# Shaping a minibinder against a HigA family antidote protein

An arginine projects from one helix of the target, offering a positive charge at its tip and a hydrocarbon stem for other side chains to lean on. Elsewhere the site presents a tyrosine, exposed isoleucines and several glutamates. The target is an addiction module antidote protein of the HigA family, from Thermodesulfobacteriota. All structures and binding outcomes here are computed, not measured.

Target sequence: MSKLKPITPGEILLEEFLKPMGLSQYRLAKEVGVPAQRISEIVAGKRSITADTDLRLCKFFGLSNGYWLRAQAAHDTEVAERKMGRVLTKIKPWTTVMAQQSAENDALDQRAS

Starting binder, 63 residues: MSEEEAFEYLVREAEELRKKYSYSEALRILRELVKKVAKEVGSKRLLYGAHAAFEAIMLYYNR

Predicted complex (target, then binder):
Amino acid sequence: MSKLKPITPGEILLEEFLKPMGLSQYRLAKEVGVPAQRISEIVAGKRSITADTDLRLCKFFGLSNGYWLRAQAAHDTEVAERKMGRVLTKIKPWTTVMAQQSAENDALDQRAS
Amino acid sequence: MSEEEAFEYLVREAEELRKKYSYSEALRILRELVKKVAKEVGSKRLLYGAHAAFEAIMLYYNR
Repeated sequence: MSKLKPITPGEILLEEFLKPMGLSQYRLAKEVGVPAQRISEIVAGKRSITADTDLRLCKFFGLSNGYWLRAQAAHDTEVAERKMGRVLTKIKPWTTVMAQQSAENDALDQRAS
Repeated sequence: MSEEEAFEYLVREAEELRKKYSYSEALRILRELVKKVAKEVGSKRLLYGAHAAFEAIMLYYNR
């Protein structure tokens, strides 16, 4: 109940770009050459960002290519982390696996000598 | 502080926020910080020009 939903790329578009700029979703859609429904669905969190849409938005706002795809990746990762905490704790980093294997080999060598 | 100093400050604060908070929590804190700094500096450009600070939060999500 106190946990807010992860922030979508659409929320960033609306709150950090459109609202401060006084720019409507309809006007943005016209400027970047997409149907207005695409922008409204992205803002509502109902449509993912494609590379095509990312490039159009990045060109219009003067951002580095991939900006919106990175925002989407950050959102999707946060959603997954909230769901997968137990699963992830069972996965050992390879450096941990290799360190355990070396220690086991050393222990066997000590006993053999 | 100058407008340019404010942009740099916001990037540094975004990087520190990412060390302590989740992506969404850091982003919400930064959103409010941008509004506060924009008022203090008297700069409307900060309201929509702080994209580099938001991007810093995005880039650190893979800790």

The binder's second helix meets target Ile7, Ile12, Glu11, Glu16 and Glu78. Its third helix runs from target Pro20 and Met21 across Tyr67 to that arginine, Arg70. Every swap is made in the binder, and each mutant is built on and compared with the running best, initially the starting design.

## 1. Asn62 to Ser

Asn62, near the end of the third helix, has no lasting contact with the target. With serine here, predicted binding is stronger, and the mutant becomes the running best.

Ser62 rests against target Arg70. Binder Ser22 and Tyr23 also gain hydrogen bonds, to target Glu78 and the Ala71 backbone respectively, and binder Met58 reaches target Ile12. The smaller side chain may let the binder settle closer.

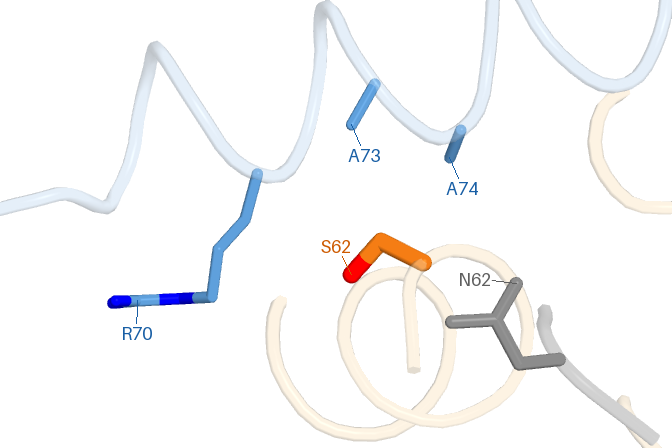
Asn62 (gray) to Ser (orange), with target Arg70, Ala73 and Ala74 in blue. Here and below, any dashes link polar atoms that lie close in one sampled model; a bond that most other predictions lack is treated as absent in the text.

## 2. Arg31 to Glu, Leu47 to Ala, Tyr48 to Ala, Leu59 to Asn

Arg31 forms salt bridges with target Glu11 and Glu16. Leu47 grazes the surface, Tyr48 covers target Pro20 and Met21, and Leu59 leans on target Arg70. The mutant is far less likely to bind, by the model, and is dropped.

No reliable bound arrangement emerges. Placing a negative charge among the target's glutamates is a likely cause, though lost packing could contribute.

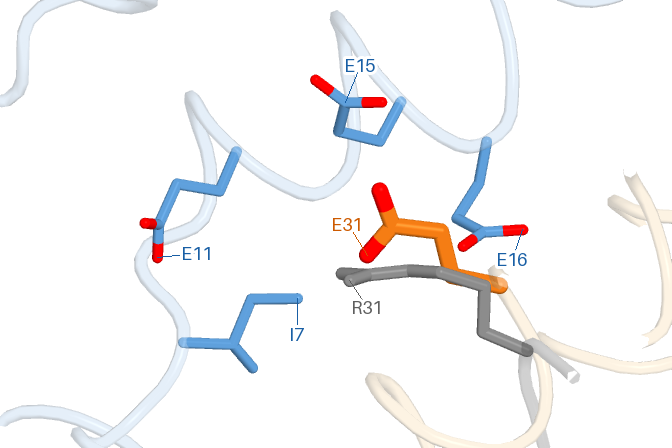
Arg31 to Glu, beside target Glu11, Glu15 and Glu16.

## 3. Ser22 to Asn, Tyr48 to Trp, Glu55 to His, Leu59 to Asp

Ser22, in a loop, hydrogen-bonds to target Glu78, and Tyr48 lies on target Pro20 and Met21. Glu55 touches target Tyr67 and forms a salt bridge with Arg70, which binder Leu59 also contacts. Predicted binding is much weaker, so the running best stands.

The binder cannot be placed with confidence. Losing the Glu55 carboxylate may matter, but its share cannot be separated from the rest.

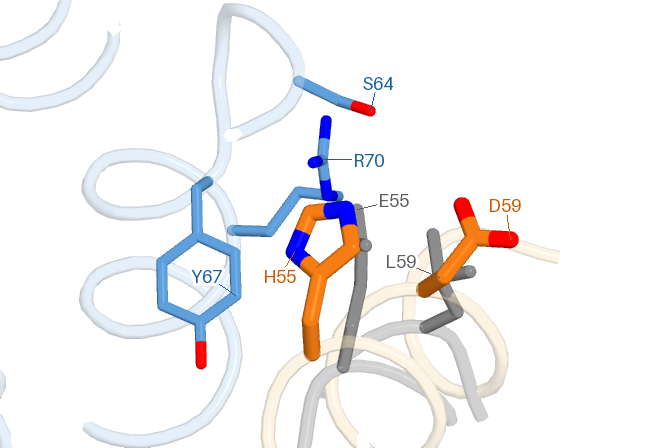
Glu55 to His and Leu59 to Asp, near target Ser64, Tyr67 and Arg70.

## 4. Leu47 to Ile, Ser62 to Asn

Leu47 brushes target Glu16 and Pro20, while Ser62 sits against target Arg70. This pair is predicted to be harmful and is not kept.

Ile47 still skims target Pro20, but Asn62 loses the arginine, and binder Met58 leaves target Ile12. This mirrors the first mutant, which points to position 62 as the probable cause.

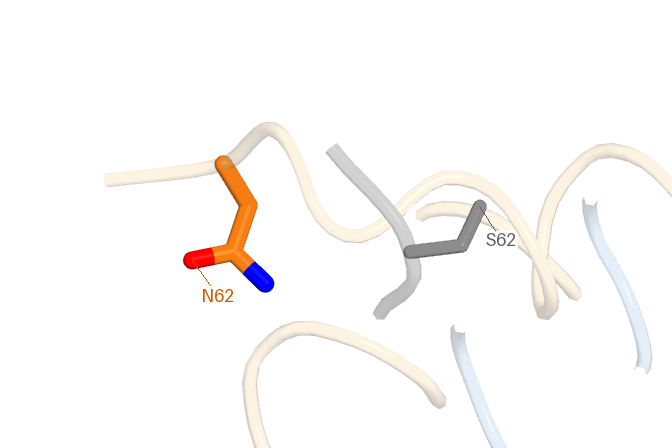
Ser62 to Asn, with no target residue near enough to be drawn.

## 5. Arg31 to His, Tyr48 to Phe, Glu55 to Asn, Tyr61 to Leu

Arg31 pairs with target Glu11 and Glu16, and Glu55 with target Arg70. Tyr48 rests on target Pro20 and Met21, and Tyr61 just reaches target Ala74 and Thr77. The mutant is predicted to bind far worse and is set aside.

Its docking is uncertain. Histidine is shorter than arginine and mostly neutral, and asparagine is uncharged, so both helices probably lose their salt bridges at once.

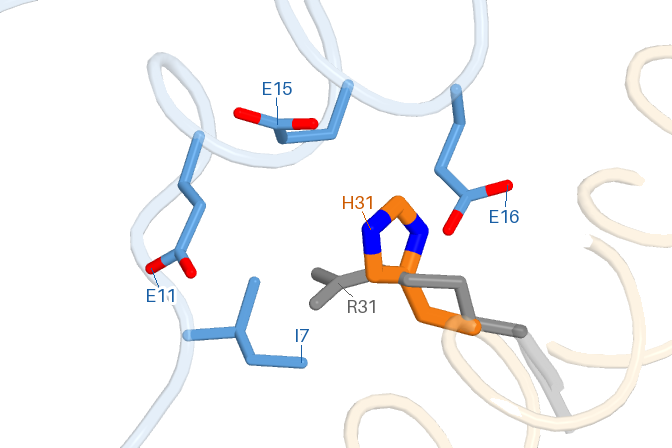
Arg31 to His, with target Ile7, Glu11, Glu15 and Glu16.

## 6. Arg18 to Ile, Met58 to Ile

Arg18, in the first helix, makes no regular target contact. Met58 lies among target Ile12, Tyr67, Arg70 and Ala71. This mutant is predicted to bind more tightly, and both swaps enter the running best.

Ile18 stays off the interface. Ile58 keeps all those partners except Ile12, and binder Tyr48 slips off target Pro20, so the contacts do not explain the gain. A less flexible hydrophobic side chain at 58 may cost less to hold in place, but neither swap is tested alone.

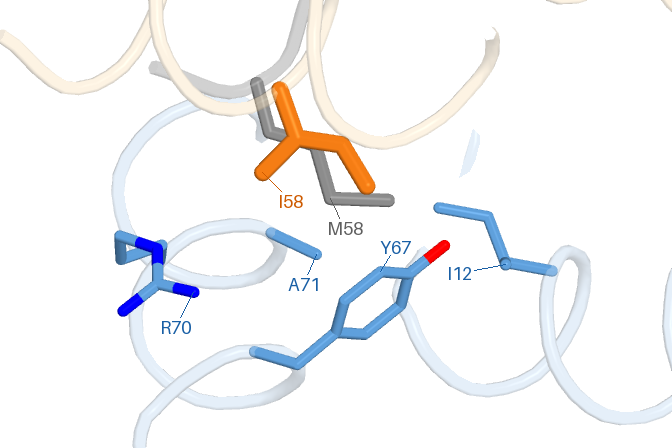
Met58 to Ile, among target Ile12, Tyr67, Arg70 and Ala71.

## 7. Leu27 to Met

Leu27, in the second helix, presses against target Ile7 and Ile12. The swap is predicted to be harmless but no real help, leaving the running best unchanged.

Met27 covers the same isoleucines, suggesting that either greasy side chain suits this patch. Among the changes elsewhere, binder Arg28 gains a salt bridge to target Glu11, while binder Tyr23 loses its bond to target Ala71.

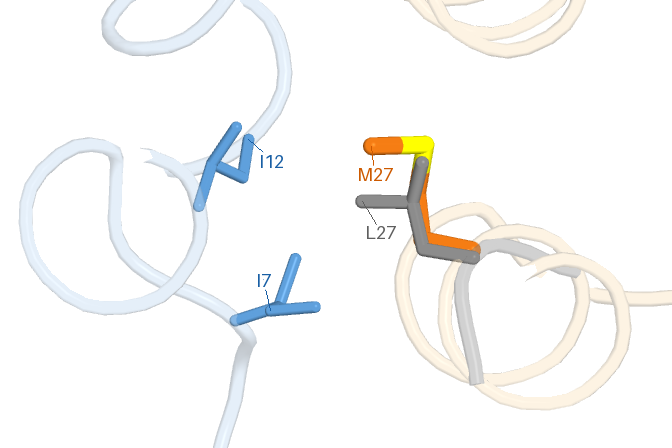
Leu27 to Met, next to target Ile7 and Ile12.

## 8. Ser24 to Ala, Glu55 to Asn

Ser24 nestles against target Pro6 and Ile7, hydrogen-bonding to the Ile7 backbone and to Glu78. Glu55 meets target Tyr67 and Arg70. Together the swaps are predicted to be very harmful, and neither is retained.

The model finds no convincing complex. Alanine lacks serine's hydroxyl and asparagine lacks glutamate's charge, so either change, or both, could remove a polar anchor.

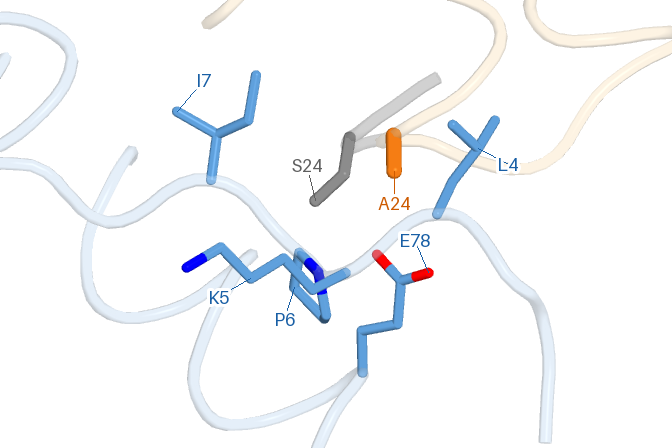
Ser24 to Ala, near target Pro6, Ile7 and Glu78.

## 9. Tyr23 to His, Arg31 to Ser

Tyr23 lies on target Ala74, His75 and Glu78 and bonds to the Ala71 backbone. Arg31 bridges target Glu11 and Glu16. Binding becomes far less likely, by the model, and the running best holds.

There is no trustworthy structure to inspect. Serine cannot replace a long, charged side chain, and histidine offers a smaller, more polar ring, so the second helix may lose its grip in both places.

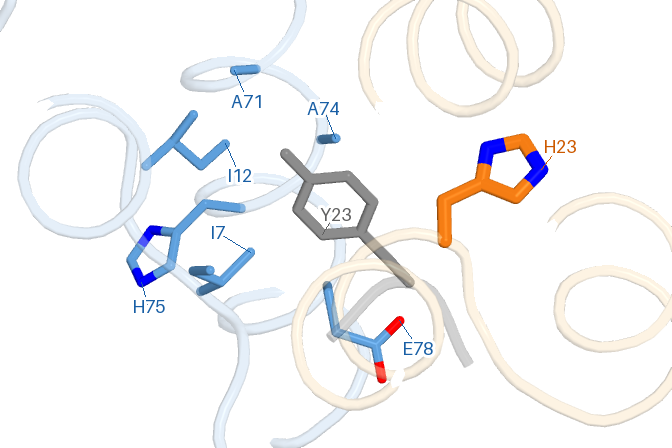
Tyr23 to His, with target Ala71, Ala74, His75 and Glu78.

## 10. Glu55 to Asp

Glu55, in the third helix, lies along target Tyr67 and pairs with Arg70. With aspartate, the design is predicted to bind more weakly, so glutamate stays.

Asp55 keeps both the packing and the salt bridge. Being one methylene shorter, it may make them with poorer geometry. Charge alone does not appear to be enough here.

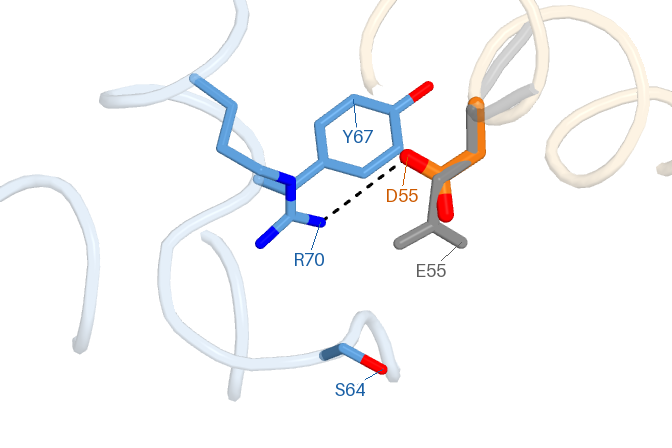
Glu55 to Asp, beside target Ser64, Tyr67 and Arg70.

## 11. Tyr23 to Phe, Tyr48 to His, Phe54 to Tyr, Glu55 to Asp

Tyr23 hydrogen-bonds to target Ala71 and Glu78. Tyr48 touches target Met21, Phe54 touches target Glu16, and Glu55 pairs with target Arg70. Predicted binding is weaker, and the mutant is discarded.

Phe23 stays on target Ala74 and His75 but loses those hydrogen bonds. His48 and Asp55 keep the old contacts, and Tyr54 adds a hydrogen bond to target Glu16. Since Asp55 is unfavorable alone, it might account for the decline without the others.

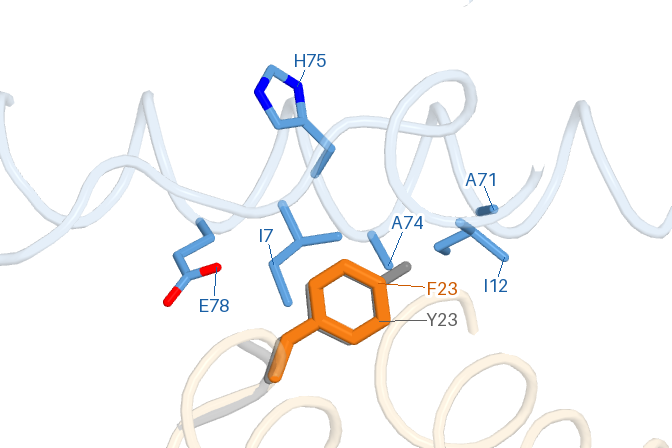
Tyr23 to Phe, near target Ala71, Ala74, His75 and Glu78.

## 12. Phe54 to Leu, Glu55 to Phe, Ile58 to Val, Leu59 to Ile

Phe54 contacts target Glu16, while Glu55, Ile58 and Leu59 together cover target Tyr67, Arg70 and Ala71. The mutant is predicted to bind much worse and goes no further.

The binder shifts on the target. Leu54 and Val58 lose steady contact, Phe55 moves to target Glu16, and Ile59 takes over the patch that binder Ile58 occupied. The salt bridge to target Arg70 is gone, and the new hydrophobic contacts apparently fail to make up for the losses.

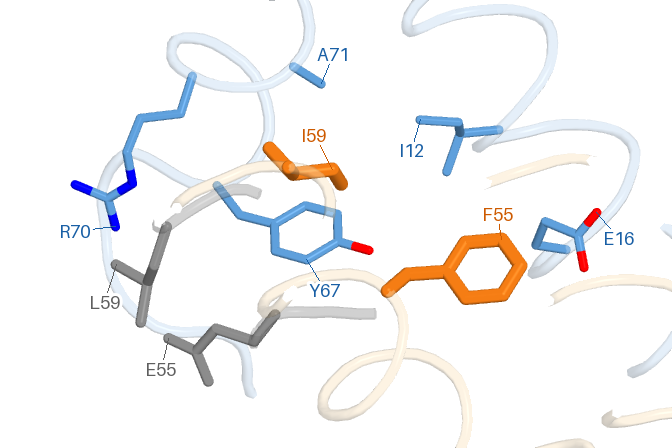
Leu59 to Ile and Glu55 to Phe, with target Ile12, Glu16, Tyr67, Arg70 and Ala71.

## 13. Leu59 to Arg

Leu59 rests against target Arg70. Predicted binding is essentially unchanged by the swap, and the running best keeps leucine.

Arg59 still lies against the target arginine, despite their like charges. Its hydrocarbon stem may stand in for leucine while water softens the repulsion between the tips.

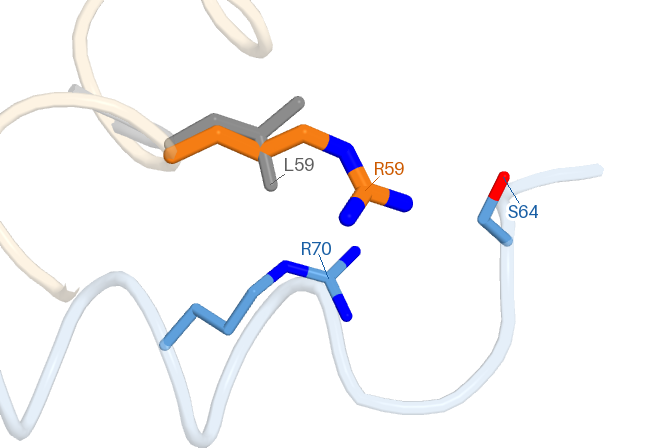
Leu59 to Arg, next to target Ser64 and Arg70.

## 14. Leu27 to Arg, Glu55 to Ala

Leu27 covers target Ile7 and Ile12, and Glu55 engages target Tyr67 and Arg70. The model makes this mutant much less likely to bind, and it is dropped.

No binding mode is predicted with confidence. Arginine would bring charge onto a hydrophobic patch, and alanine cannot form a salt bridge. Either could be responsible.

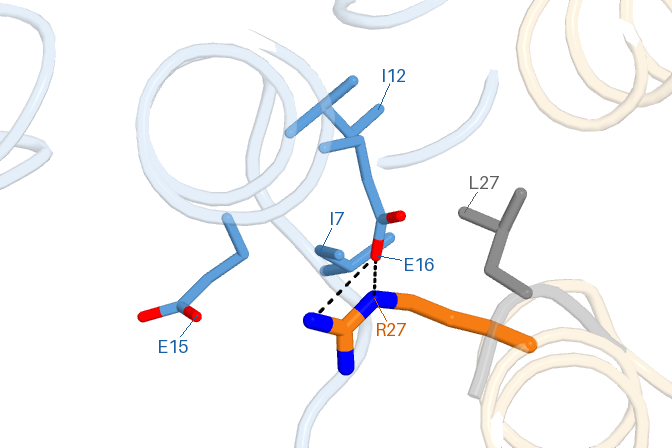
Leu27 to Arg, with target Ile7, Ile12, Glu15 and Glu16.

## 15. Leu47 to Asn, Phe54 to Tyr

Leu47 makes glancing contact with target Glu16 and Pro20, and Phe54 lies against the same glutamate. The pair is predicted to bind worse than the running best and is not adopted.

Asn47 remains peripheral, and Tyr54 again hydrogen-bonds to target Glu16. That bond may not repay the cost of displacing water, or asparagine may weaken the helix. An added hydrogen bond does not guarantee a better design.

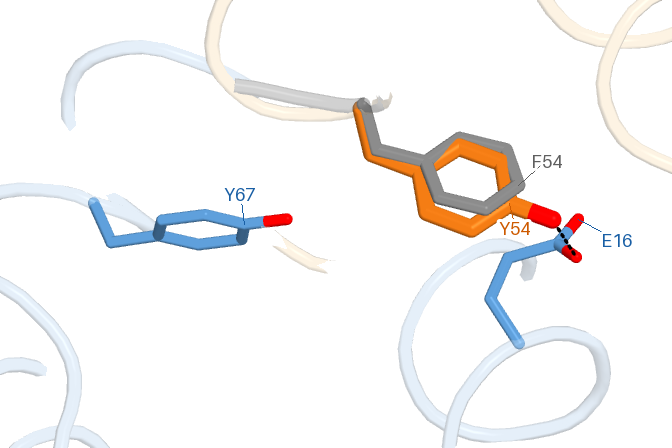
Phe54 to Tyr, beside target Glu16 and Tyr67.

## 16. Ser2 to Thr, Leu27 to Met, Ala52 to Asp, Leu59 to Arg

Neither Ser2, at the start of the chain, nor Ala52, in the third helix, has a consistent target partner. Leu27 sits on target Ile7 and Ile12, and Leu59 on target Arg70. The combination is predicted to be helpful, and all four swaps join the running best.

Thr2 and Asp52 make no steady contact, while Met27 and Arg59 keep the old partners. Binder Arg28 gains a salt bridge to target Glu11, and binder Tyr48 regains target Pro20. Binder Tyr23 loses its bond to target Ala71, and binder Ser24 leaves target Pro6. Met27 and Arg59 are each neutral alone, so the gain may come from combining them or from the other two swaps.

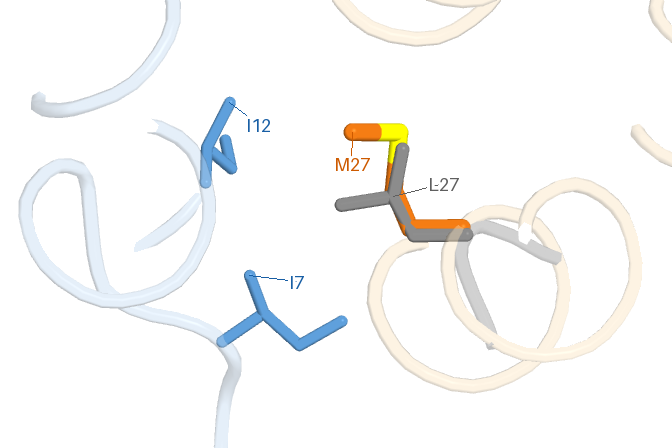
Leu27 to Met, shown with target Ile7 and Ile12.

## 17. Tyr23 to Ile, Arg59 to Leu

Tyr23 spreads over target Ala74, His75 and Glu78, and Arg59 flanks target Arg70. Predicted binding is far weaker, so the running best remains.

The complex is too uncertain for its contacts to be read. Leucine and arginine are interchangeable at 59 in mutant 13, so suspicion falls on position 23, where a branched side chain probably cannot replace a flat ring.

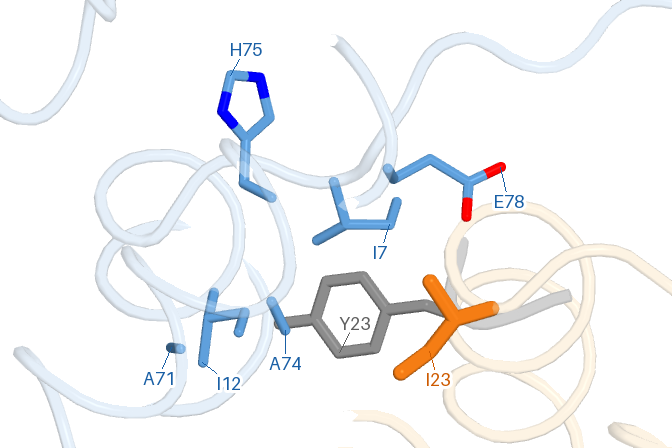
Tyr23 to Ile, among target Ala71, Ala74, His75 and Glu78.

## 18. Gly49 to Leu, Glu55 to Pro

Gly49, in the third helix, has no stable target contact, whereas Glu55 holds target Tyr67 and Arg70. These swaps are predicted to be severely harmful and are left behind.

The binder finds no dependable position. Proline removes the charge and probably disrupts the helix, since it lacks a backbone amide hydrogen. Leucine may also crowd the space that glycine leaves.

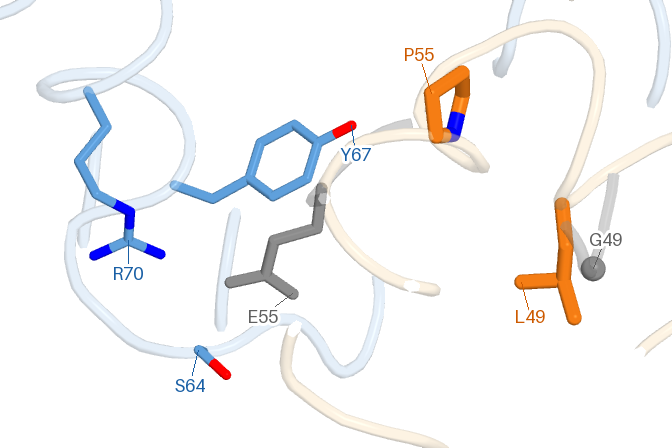
Glu55 to Pro and Gly49 to Leu, with target Ser64, Tyr67 and Arg70.

## 19. Ser62 to Glu

Ser62 is tucked against target Arg70. With glutamate, the binder is predicted to bind far more weakly, and serine is retained.

Glu62 touches target Arg70 and Ala74 but forms no salt bridge, despite facing an opposite charge. The contacts alone do not explain so large a loss. Since asparagine also trails serine here, limited room is a reasonable inference.

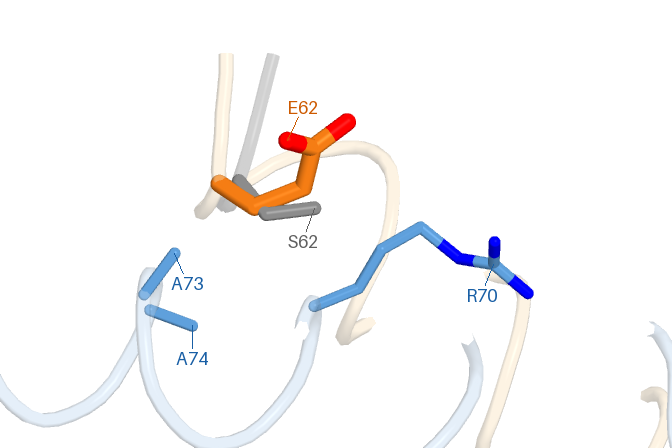
Ser62 to Glu, near target Arg70, Ala73 and Ala74.

## What this target wants from a binder

The best design overall is mutant 16, which has a confidently modelled interface and is predicted to bind far better than the start. It carries Thr2, Ile18, Met27, Asp52, Ile58, Arg59 and Ser62.

Final binder: MTEEEAFEYLVREAEELIKKYSYSEAMRILRELVKKVAKEVGSKRLLYGAHDAFEAIIRYYSR

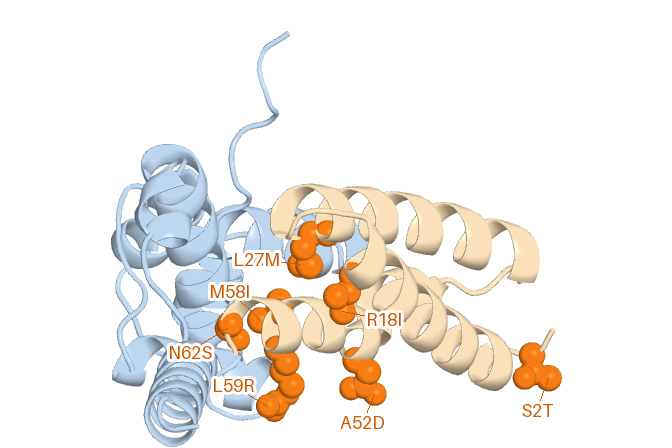
The whole final complex, with the target pale blue, the binder pale orange and the side chains that differ from the start as orange spheres.

On the binder's second helix, the predictions favor tyrosine at 23 over target Ala74 and His75, and serine at 24 to bond with target Glu78 and the Ile7 backbone. Leucine or methionine at 27 suits the target's isoleucines, and arginines at 28 and 31 complement its glutamates. Support for 23, 24 and 31 comes from combined swaps, and for 28 from modelled contacts alone.

On the third helix, the predictions favor a close fit around target Tyr67 and Arg70: glutamate at 55 for charge and reach, a hydrophobic residue such as isoleucine at 58, and a small serine at 62. Position 59 accepts leucine or arginine, while binder Tyr48 and Phe54 supply aromatic packing further along the site.

The predictions argue against shortening Glu55 or enlarging Ser62, both tested alone. With less certainty, they also warn against removing the ring at 23, the hydroxyl at 24 or the charges at 31 and 55, placing a charge at 27, and putting proline in the third helix.